# Reading a minibinder interface: a bacterial twin-arginine translocation pathway signal protein

Target sequence: MISRRDALQRLTLLLGGALSAQLTAGVLGQVINLGPSVPISAAQQKLLTELADTIIPTTDTPGAKAAGAEQFIIRVMRDCYVLEDQEAFYAGLSKLEDDCHRLHNQSFVDLDAPRRHELVKQTAISNKAFFHRLRELTVTGYFCSEIGATKALEYLPIPGRFEGDVPFKPGQKAWAL

Starting binder, 63 residues: GFHVPKEFFDGPKTLEEALIYVKEVLERRIRELERKGSPEYKIQTFKSLKKIFMARMKKVFNG

The predicted pose of the binder on its target:
């Protein structure tokens, strides 16, 4: 007889393996949560949605909001990070919102795009660890989604050519992130 | 076209560079989880994400 923990671990691995071809943010939510997790409010989910869409904005290609990047972030944070890391991440989210209220007397989701951009820029300097984690998760969630993988790549009609190319700077050849 | 704000990225500026960045992020997370002795299901989640990401990139570029 296997323990309940062993049975749940085997089920989690089976679901992960069975869902490997569909591991977008939308399917990761089937993972059984066996440990403590930080609850996220509807307001925090909405904040995270607009924050992710500030990092990868909607242009002539869909942004992070359309890709459901916030769902990827929430599920991966819940299921793949220890409680301490979850607490640190959501504390960073709360600090951004507190800074927004202090600076603008509004919630982040109520700011216009220029003010959202400026606040995220300041957060990248003042709370680097949170920003780097948020950026990693946003970009990963975007490009692991069906929308991100297909729609962003449709803009590439000629192999090896990309819109938004910038001249290489010293250090750009090395991924020092 | 695909654009991300320059202020938020010190690495990839093109779509191809962004895709390489995602691969490296997933590899880094796998290594970190392995070094911490994390439960196998957490490691396998990121390994599965990397496998799916690479399969999608291969299909798009080769198809």
């Amino acid at each position: 007889m296997i323990s309940r923990r062993d049975a749940l671990q085997r089920l989690t691995l089976l679901l992960g393996g069975a869902l490997s071809a569909q591991l977008t943010a939308g399917v990761l939510g089937q993972v059984i949560n066996l440990g403590p997790s930080v609850p996220i409010s509807a307001a925090q989910q909405k904040l995270l949605t607009e924050l992710a869409d500030t990092i990868i904005p909607t242009t002539d290609t869909p942004g992070a909001k359309a890709a459901g990047a916030e769902q990827f972030i929430i599920r991966v944070m819940r299921d793949c990070y220890v409680l301490e890391d979850q607490e640190a991440f959501y504390a960073g989210l709360s600090k951004l919102e507190d800074d927004c209220h202090r600076l603008h007397n509004q919630s982040f989701v109520d700011l216009d795009a220029p003010r959202r951009h400026e606040l995220v820029k300041q957060t990248a300097i003042s709370n680097k660890a949170f920003f780097h984690r948020l950026r990693e998760l946003t970009v990963t969630g975007y490009f692991c989604s069906e929308i991100g993988a297909t729609k962003a790549l449709e803009y590439l009609p000629i192999p090896g050519r990309f819109e938004g190319d910038v001249p290489f700077k010293p250090g750009q050849k090395a991924w020092a992130l | 076209g695909f654009h991300v704000p320059k202020e938020f990225f010190d690495g990839p500026k093109t779509l191809e560079e962004a895709l390489i960045y995602v691969k490296e992020v997933l590899e880094r997370r796998i290594r970190e989880l392995e070094r911490k002795g994390s439960p196998e299901y957490k490691i396998q989640t990121f390994k599965s994400l990397k496998k799916i990401f690479m399969a999608r990139m291969k299909k798009v570029f080769n198809g």

The target is a bacterial protein annotated as a twin-arginine translocation pathway signal, and the sequence shown may be one domain of it. The binder meets it with an N-terminal loop and two helices.

In the loop, Phe8 settles among the target's Thr54, Ile55, His117, Val120, Lys121 and Phe131. Helix 1 covers target Val139, Thr140 and Phe143, and its Arg28 forms a salt bridge with target Glu136. Helix 2 lies against target Phe72, Val76, Cys80, Phe143 and Cys144.

All structures and binding outcomes here are predictions from a modeled interface, not measurements. Each candidate is made from, and compared with, the best design so far, called the reference.

## The two helices and the adjoining loop

What happens when E17D in helix 1 is combined with R56M in helix 2?

Result: The pair is a predicted loss. In the reference, Glu17 rests against target Trp175, and Arg56 hydrogen-bonds to the backbone of target Cys144. Aspartate has less reach than glutamate, and methionine's side chain cannot donate that bond. The candidate cannot be placed reliably on the target, however, and neither edit can be blamed individually.

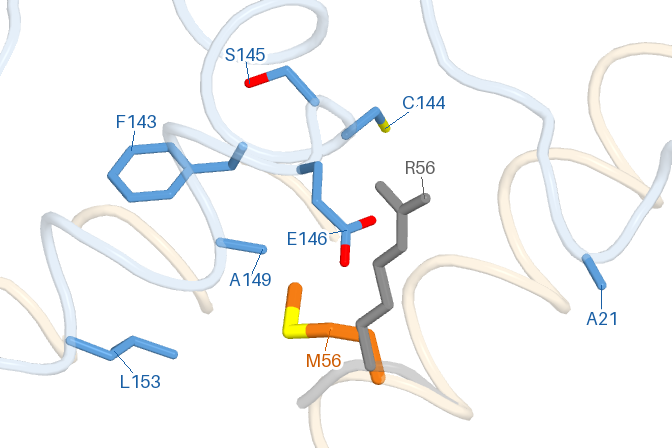
R56M overlaid on the reference pose, with the old side chain in gray, the new one in orange, and target residues including Phe143, Cys144 and Ala149 in blue. Here and below, any dashes link polar atoms that lie close in one sampled model; a bond that most other predictions lack is treated as absent in the text.

How does S48W, a much larger side chain in helix 2, fare?

Result: It is predicted to bind worse. Binder Ser48 has no lasting contact with the target, so no direct interaction is given up. The bulky indole may crowd its surroundings, but the candidate's placement is too uncertain to confirm this.

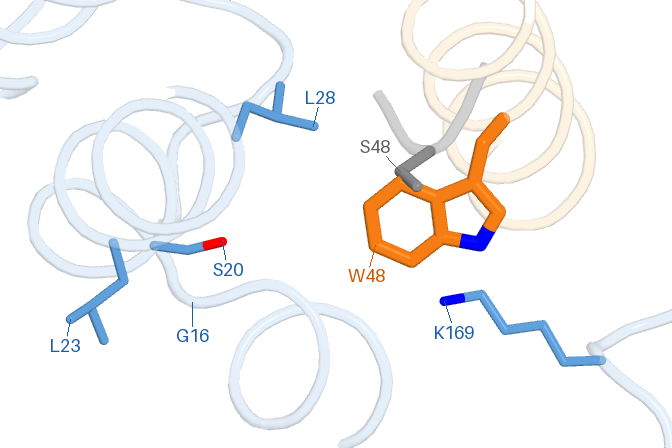
S48W near target Gly16, Ser20, Leu23 and Leu28.

What does exchanging one ring for another, Y21H, do in helix 1?

Result: The edit is computed to be unfavorable. Binder Tyr21 lies against target Val139, Trp175 and Leu177. Histidine is smaller and more polar, so it probably covers this nonpolar patch less well, although there is no dependable model of its contacts.

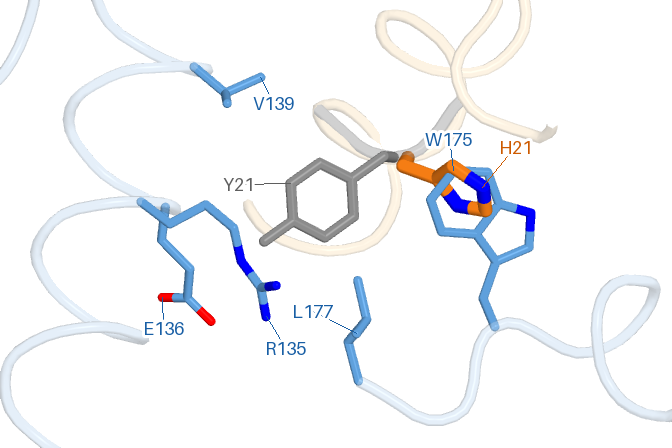
Y21H overlaid on the reference pose, beside target Val139, Trp175 and Leu177.

Where does a candidate with K13Q in the loop and R56L in helix 2 rank?

Result: It ranks lower. Binder Lys13 has no regular target partner, while leucine at position 56 cannot reproduce arginine's hydrogen bond to target Cys144. With both edits made together and no trustworthy bound arrangement, the cause stays open.

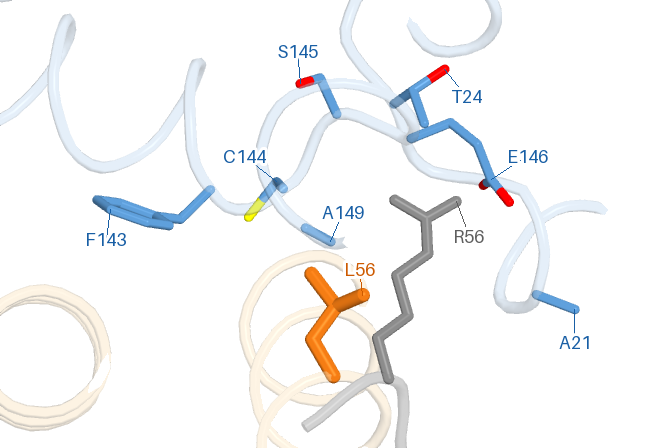
R56L overlaid on the reference pose, near target Cys144, Ser145 and Glu146.

What follows from putting a negative charge on helix 2 with I52E?

Result: The edit is predicted to be harmless, without improving on the reference. Neither side chain holds a contact with the target. As the binder shifts, its Lys42 gains hydrogen bonds to the backbone of target Arg78 and Tyr81, while its Phe8 and Phe9 leave target Ile55. Changes like these may offset each other.

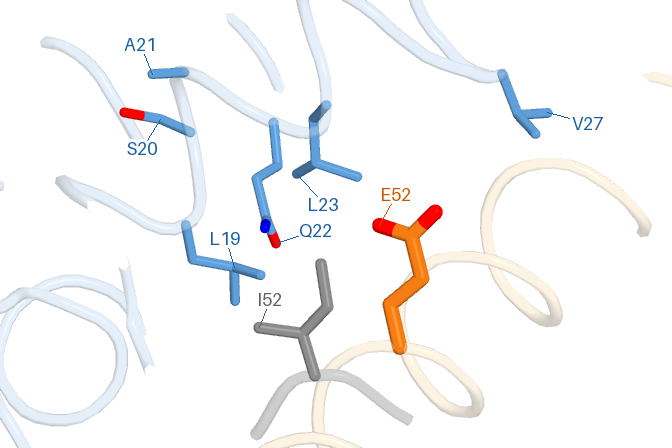
I52E with target Leu19, Ser20, Gln22 and Leu23.

Farther along helix 2, does M57L make a difference?

Result: Predicted binding is about the same, so the starting design remains the reference. Binder Met57 has no stable partner, whereas Leu57 meets target Phe162 in a shifted pose, and binder Phe61 reaches target Leu156. Added nonpolar contacts do not necessarily raise a design's rank.

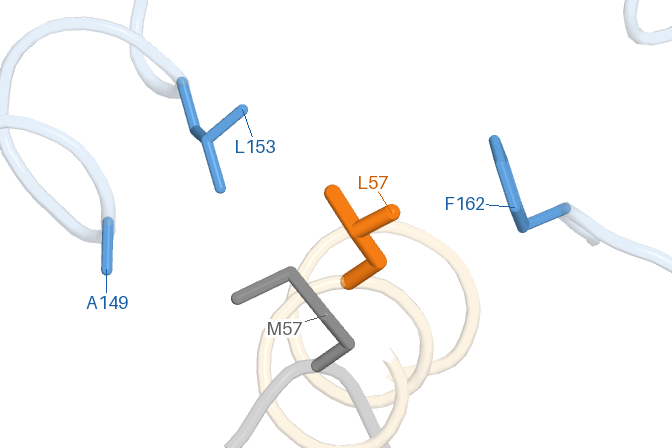
M57L near target Ala149, Leu153 and Phe162.

## Helix 1 and the loop leading into it

How does helix 1 respond to two aromatic edits, E16W and V22Y?

Result: Together they are predicted to be harmful. Binder Glu16 only grazes target Phe162, but Val22 sits against target Val139, Thr140 and Phe143. A tyrosine may be too large for the space that valine fills. This remains an inference, since the candidate has no reliable placement and E16W could also contribute.

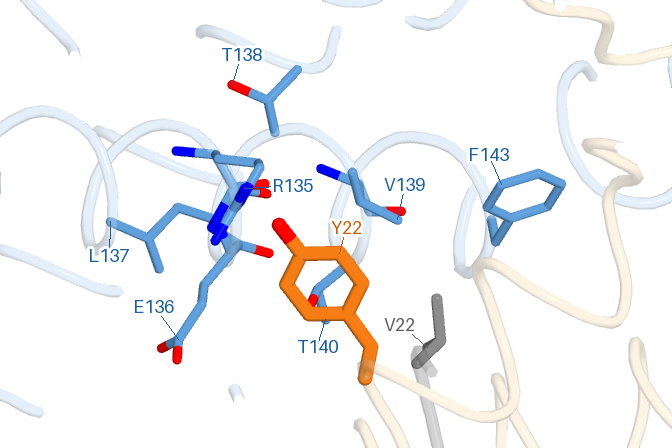
V22Y overlaid on the reference pose, facing target Val139, Thr140 and Phe143.

What comes of pairing P12L in the loop with V25I in helix 1?

Result: This is a large predicted gain, and the candidate becomes the reference. Binder Pro12 leans on target Trp175, while Leu12 has no persistent contact. Ile25 lies against target Glu136, just as Val25 does.

The wider interface changes as the binder repositions. Its Phe9 reaches target Ile56, its Tyr21 hydrogen-bonds to target Arg135, and its Tyr41 meets target Ile32, although its Arg29 loses a hydrogen bond to target Tyr81. Removing proline may let the loop settle differently, and isoleucine's extra carbon may improve the fit of the helix. Neither edit is tested alone, so the credit belongs to the pair.

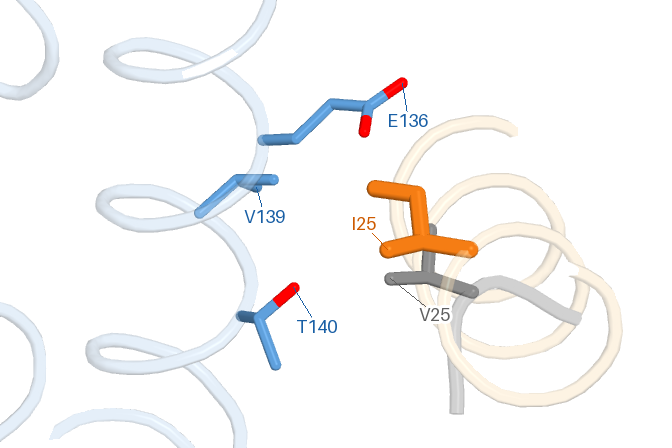
V25I beside target Glu136, Val139 and Thr140.

What is the effect of D10P in the same loop?

Result: The candidate is predicted to bind better, and D10P is carried forward. Binder Asp10 has no consistent target partner, and Pro10 only brushes target Arg135 in the adjusted pose. So light a contact explains little. Proline restricts the backbone and may favor a loop shape that suits neighboring Phe8 and Phe9, though removing the charge could also matter.

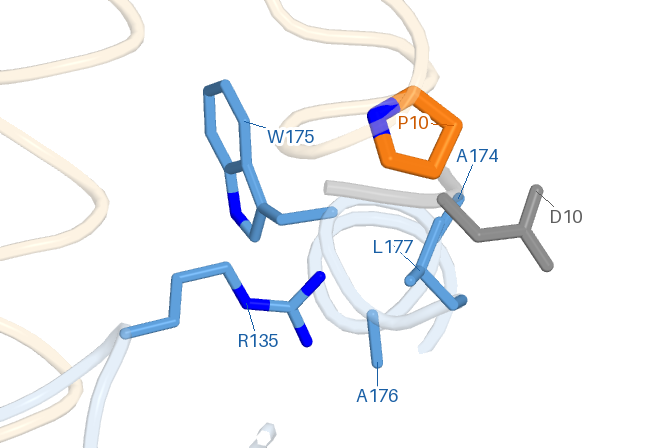
D10P near target Arg135, Trp175 and Leu177.

How does K13Q behave on its own in this reference?

Result: The ranking is essentially unchanged, and the edit is not kept. The pose moves, but neither lysine nor glutamine engages the target steadily. Both are long, polar side chains suited to facing water.

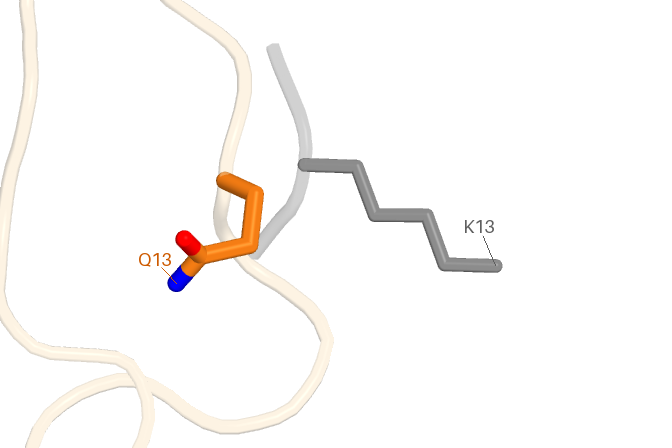
K13Q, with no target residue close enough to be drawn.

## The target-facing side of helix 2

What happens if R56K keeps the positive charge but changes the group that carries it?

Result: The edit is computed to be neutral. In the current reference, Arg56 lies against the target's Leu15 and Ala149 and hydrogen-bonds to the backbone of target Cys144 and Ser145. In a shifted pose, Lys56 keeps the Ala149 contact and forms a salt bridge with target Glu146. One kind of polar interaction appears to substitute for another.

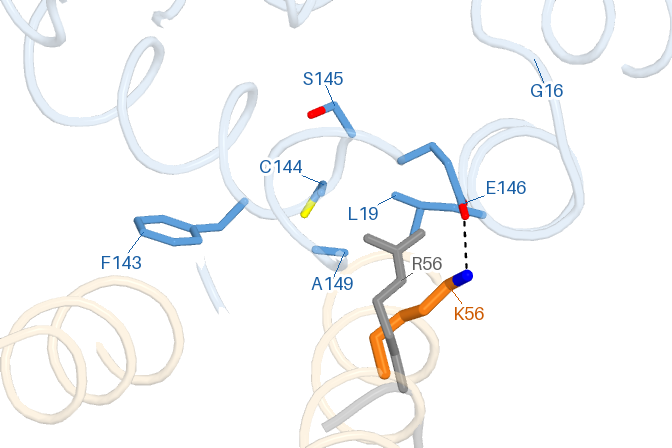
R56K with target Cys144, Ser145, Glu146 and Ala149.

How does replacing a small polar residue with a nonpolar one, T45I, turn out?

Result: There is no clear predicted gain or loss. Binder Thr45 touches target Cys80, and Ile45 adds target Leu11 and Leu14. The binder moves, bringing its Gln44 to target Leu23 and its Leu49 to target Leu15, while its Ala18 leaves target Phe143. The packing seems to be rearranged without net benefit, and Thr45 stays.

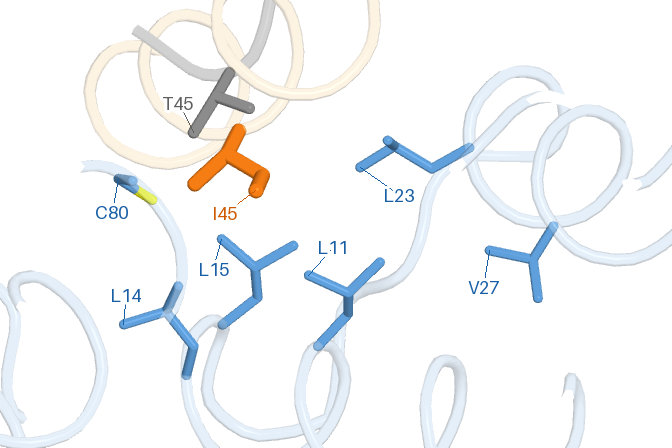
T45I among target Leu11, Leu14 and Cys80.

What does R56M do with no accompanying edit?

Result: It is predicted to be harmless, ranking level with the reference, which keeps Arg56. Methionine gives up arginine's hydrogen bonds to the target backbone and, as the pose adjusts, lies along target Ser20, Ala149 and Leu153. Those bonds therefore look dispensable here. This casts some suspicion on E17D in the earlier pairing, although that candidate comes from a different reference.

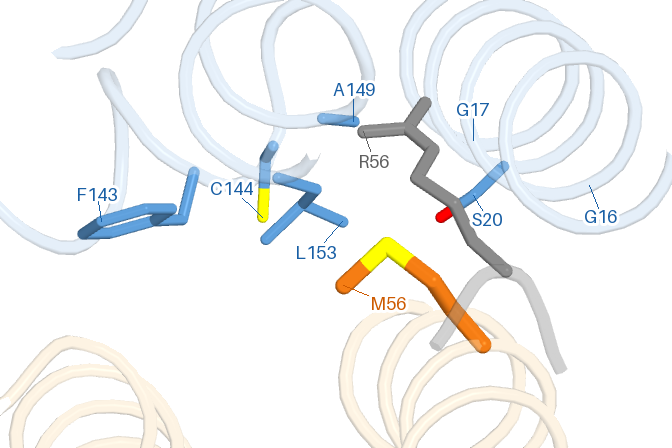
R56M near target Ser20, Cys144, Ala149 and Leu153.

Next door, what is the consequence of M57D?

Result: The candidate ranks about the same and is not adopted. Binder Met57 contacts target Leu153 in this reference, whereas Asp57 finds no lasting partner after the binder shifts. Taken with M57L, this suggests that position 57 contributes little to predicted binding.

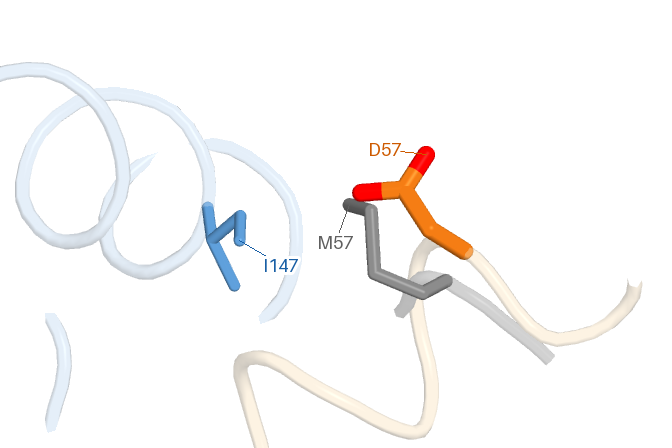
M57D with target Ile147.

## The two ends of the binder

Does adding a side chain at the N-terminus, G1H, change anything?

Result: Predicted binding holds level, and Gly1 stays. Its backbone hydrogen-bonds to target Asp60, while His1 only skims target Asp60 and Thr61. Binder Glu7 also comes to rest on target Lys121, which may compensate, or the terminal bond may simply matter little.

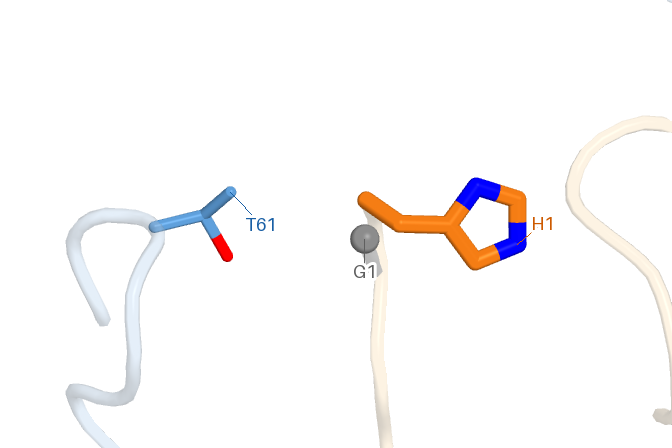
G1H beside target Thr61.

Near the other end, how does V60T compare?

Result: It is computed to be neutral, leaving the reference as it is. Threonine has nearly valine's shape, with a hydroxyl in place of a methyl group, and both contact target Leu153. The similar shape probably preserves the fit. In the shifted pose, binder Ile52 also meets target Leu19.

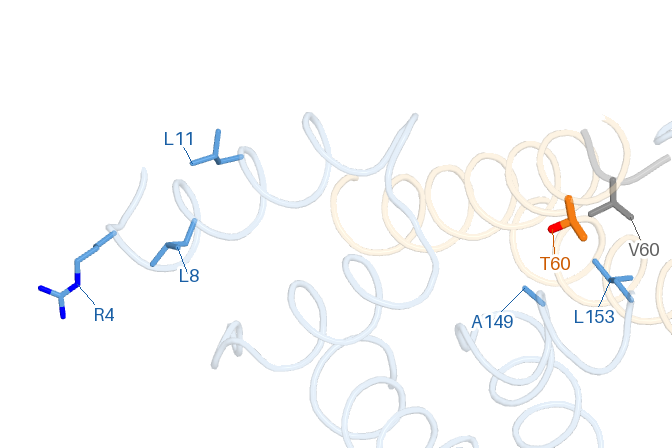
V60T near target Leu8, Leu11, Ala149 and Leu153.

What does the N-terminal loop make of P5F?

Result: The candidate is predicted to bind worse. Binder Pro5 nestles against target Pro57 and His117, but Phe5 goes to target Ile56, Tyr142 and Phe143 instead. Its binder neighbors change partners too: Phe2 leaves target Phe143, Val4 moves from target Ile56 to Pro57 and Thr59, and Phe8 loses target Thr54. The new ring seems to take over surface that the loop already covers, while vacating proline's own place.

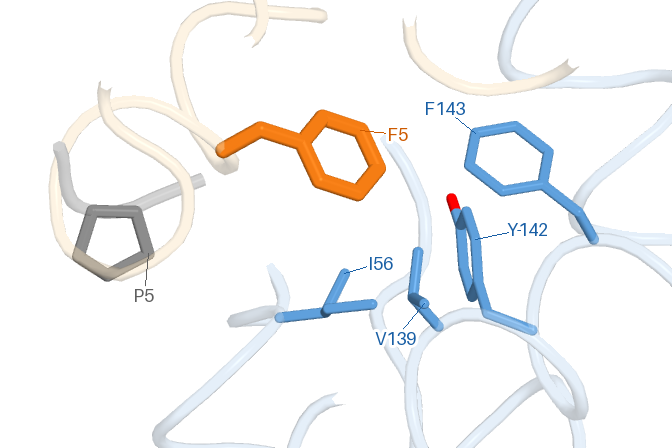
P5F with target Ile56, Val139, Tyr142 and Phe143.

## The helices around target Phe143

How do E17D and R56L fare together?

Result: The combination is computed to be unfavorable. Neither Glu17 in this reference nor Asp17 keeps a target contact. Leu56 lies against target Ala149 and Leu153 in a shifted pose, without arginine's hydrogen bonds. R56M loses those bonds harmlessly, so their absence is not a sufficient explanation. Aspartate's weaker tendency to form a helix, or leucine's branched shape, could be responsible, but neither edit is tested alone.

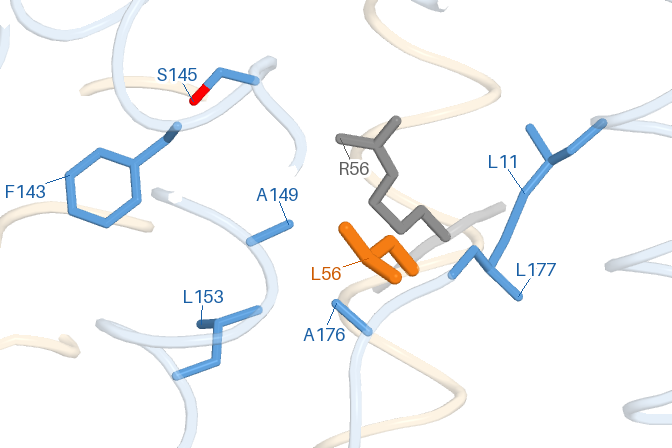
R56L near target Phe143, Ser145, Ala149 and Leu153.

What happens when F53I replaces a ring in helix 2 with a smaller, branched side chain?

Result: The edit is predicted to be helpful, and this candidate becomes the reference. Binder Phe53 makes only glancing contact with target Phe143 and Cys144 in the previous reference, whereas Ile53 sits against both. The more compact side chain may let the helix seat better. With the accompanying shift, binder Tyr41 hydrogen-bonds to the backbone of target Asp79 and leaves target Leu34, while binder Phe8 loses target Thr54.

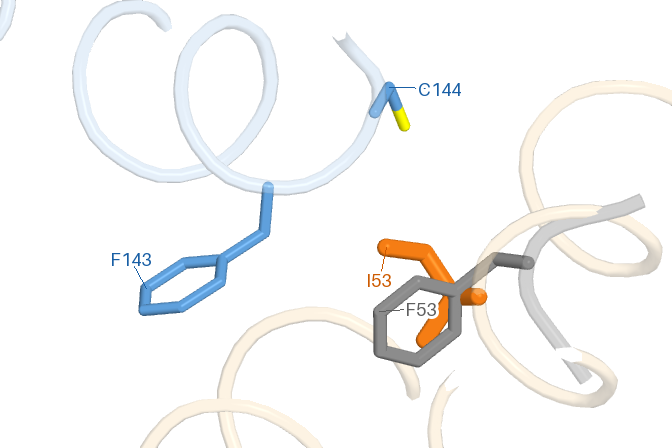
F53I beside target Phe143 and Cys144.

## The whole interface

The best design overall carries D10P, P12L, V25I and F53I, and is predicted to bind far better than the start, with a confidently modeled interface.

Final binder sequence: GFHVPKEFFPGLKTLEEALIYVKEILERRIRELERKGSPEYKIQTFKSLKKIIMARMKKVFNG

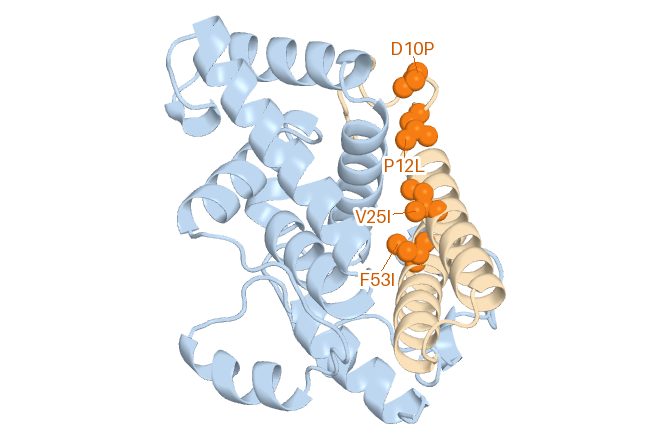
The whole final complex, with the target in pale blue, the binder in pale orange, and the side chains that differ from the start as orange spheres.

What does this target want from a binder? In the loop, the predictions favor a design with aromatic Phe8 filling the site around target Ile55, Val120 and Phe131, and Phe9 covering target Ile55, Ile56 and Val139. These roles rest on modeled contacts, since neither residue is edited. Proline is favored over phenylalanine at binder position 5 and over aspartate at 10, while Leu12 is favored together with Ile25 in helix 1.

Along the helices, the predictions favor nonpolar side chains sized to the surface. Binder Leu15, Ala18, Leu19, Tyr21, Val22 and Leu26 cover the patch formed by target Val139, Thr140 and Phe143. Binder Phe46 meets target Cys80, Leu49 meets target Phe72 and Cys144, and compact Ile53 meets target Phe143 and Cys144. Polar links accompany this packing, including binder Arg28 with target Glu136, while binder position 56 accepts long, flexible arginine, lysine or methionine.

The predictions argue against bulky rings at binder positions 5 and 48 and against histidine at 21. They also disfavor E16W with V22Y, K13Q with R56L, and E17D with either R56M or R56L, though only as pairs. Extra contacts alone often leave the ranking unchanged, so an edit is best judged by how the loop and both helices sit afterward.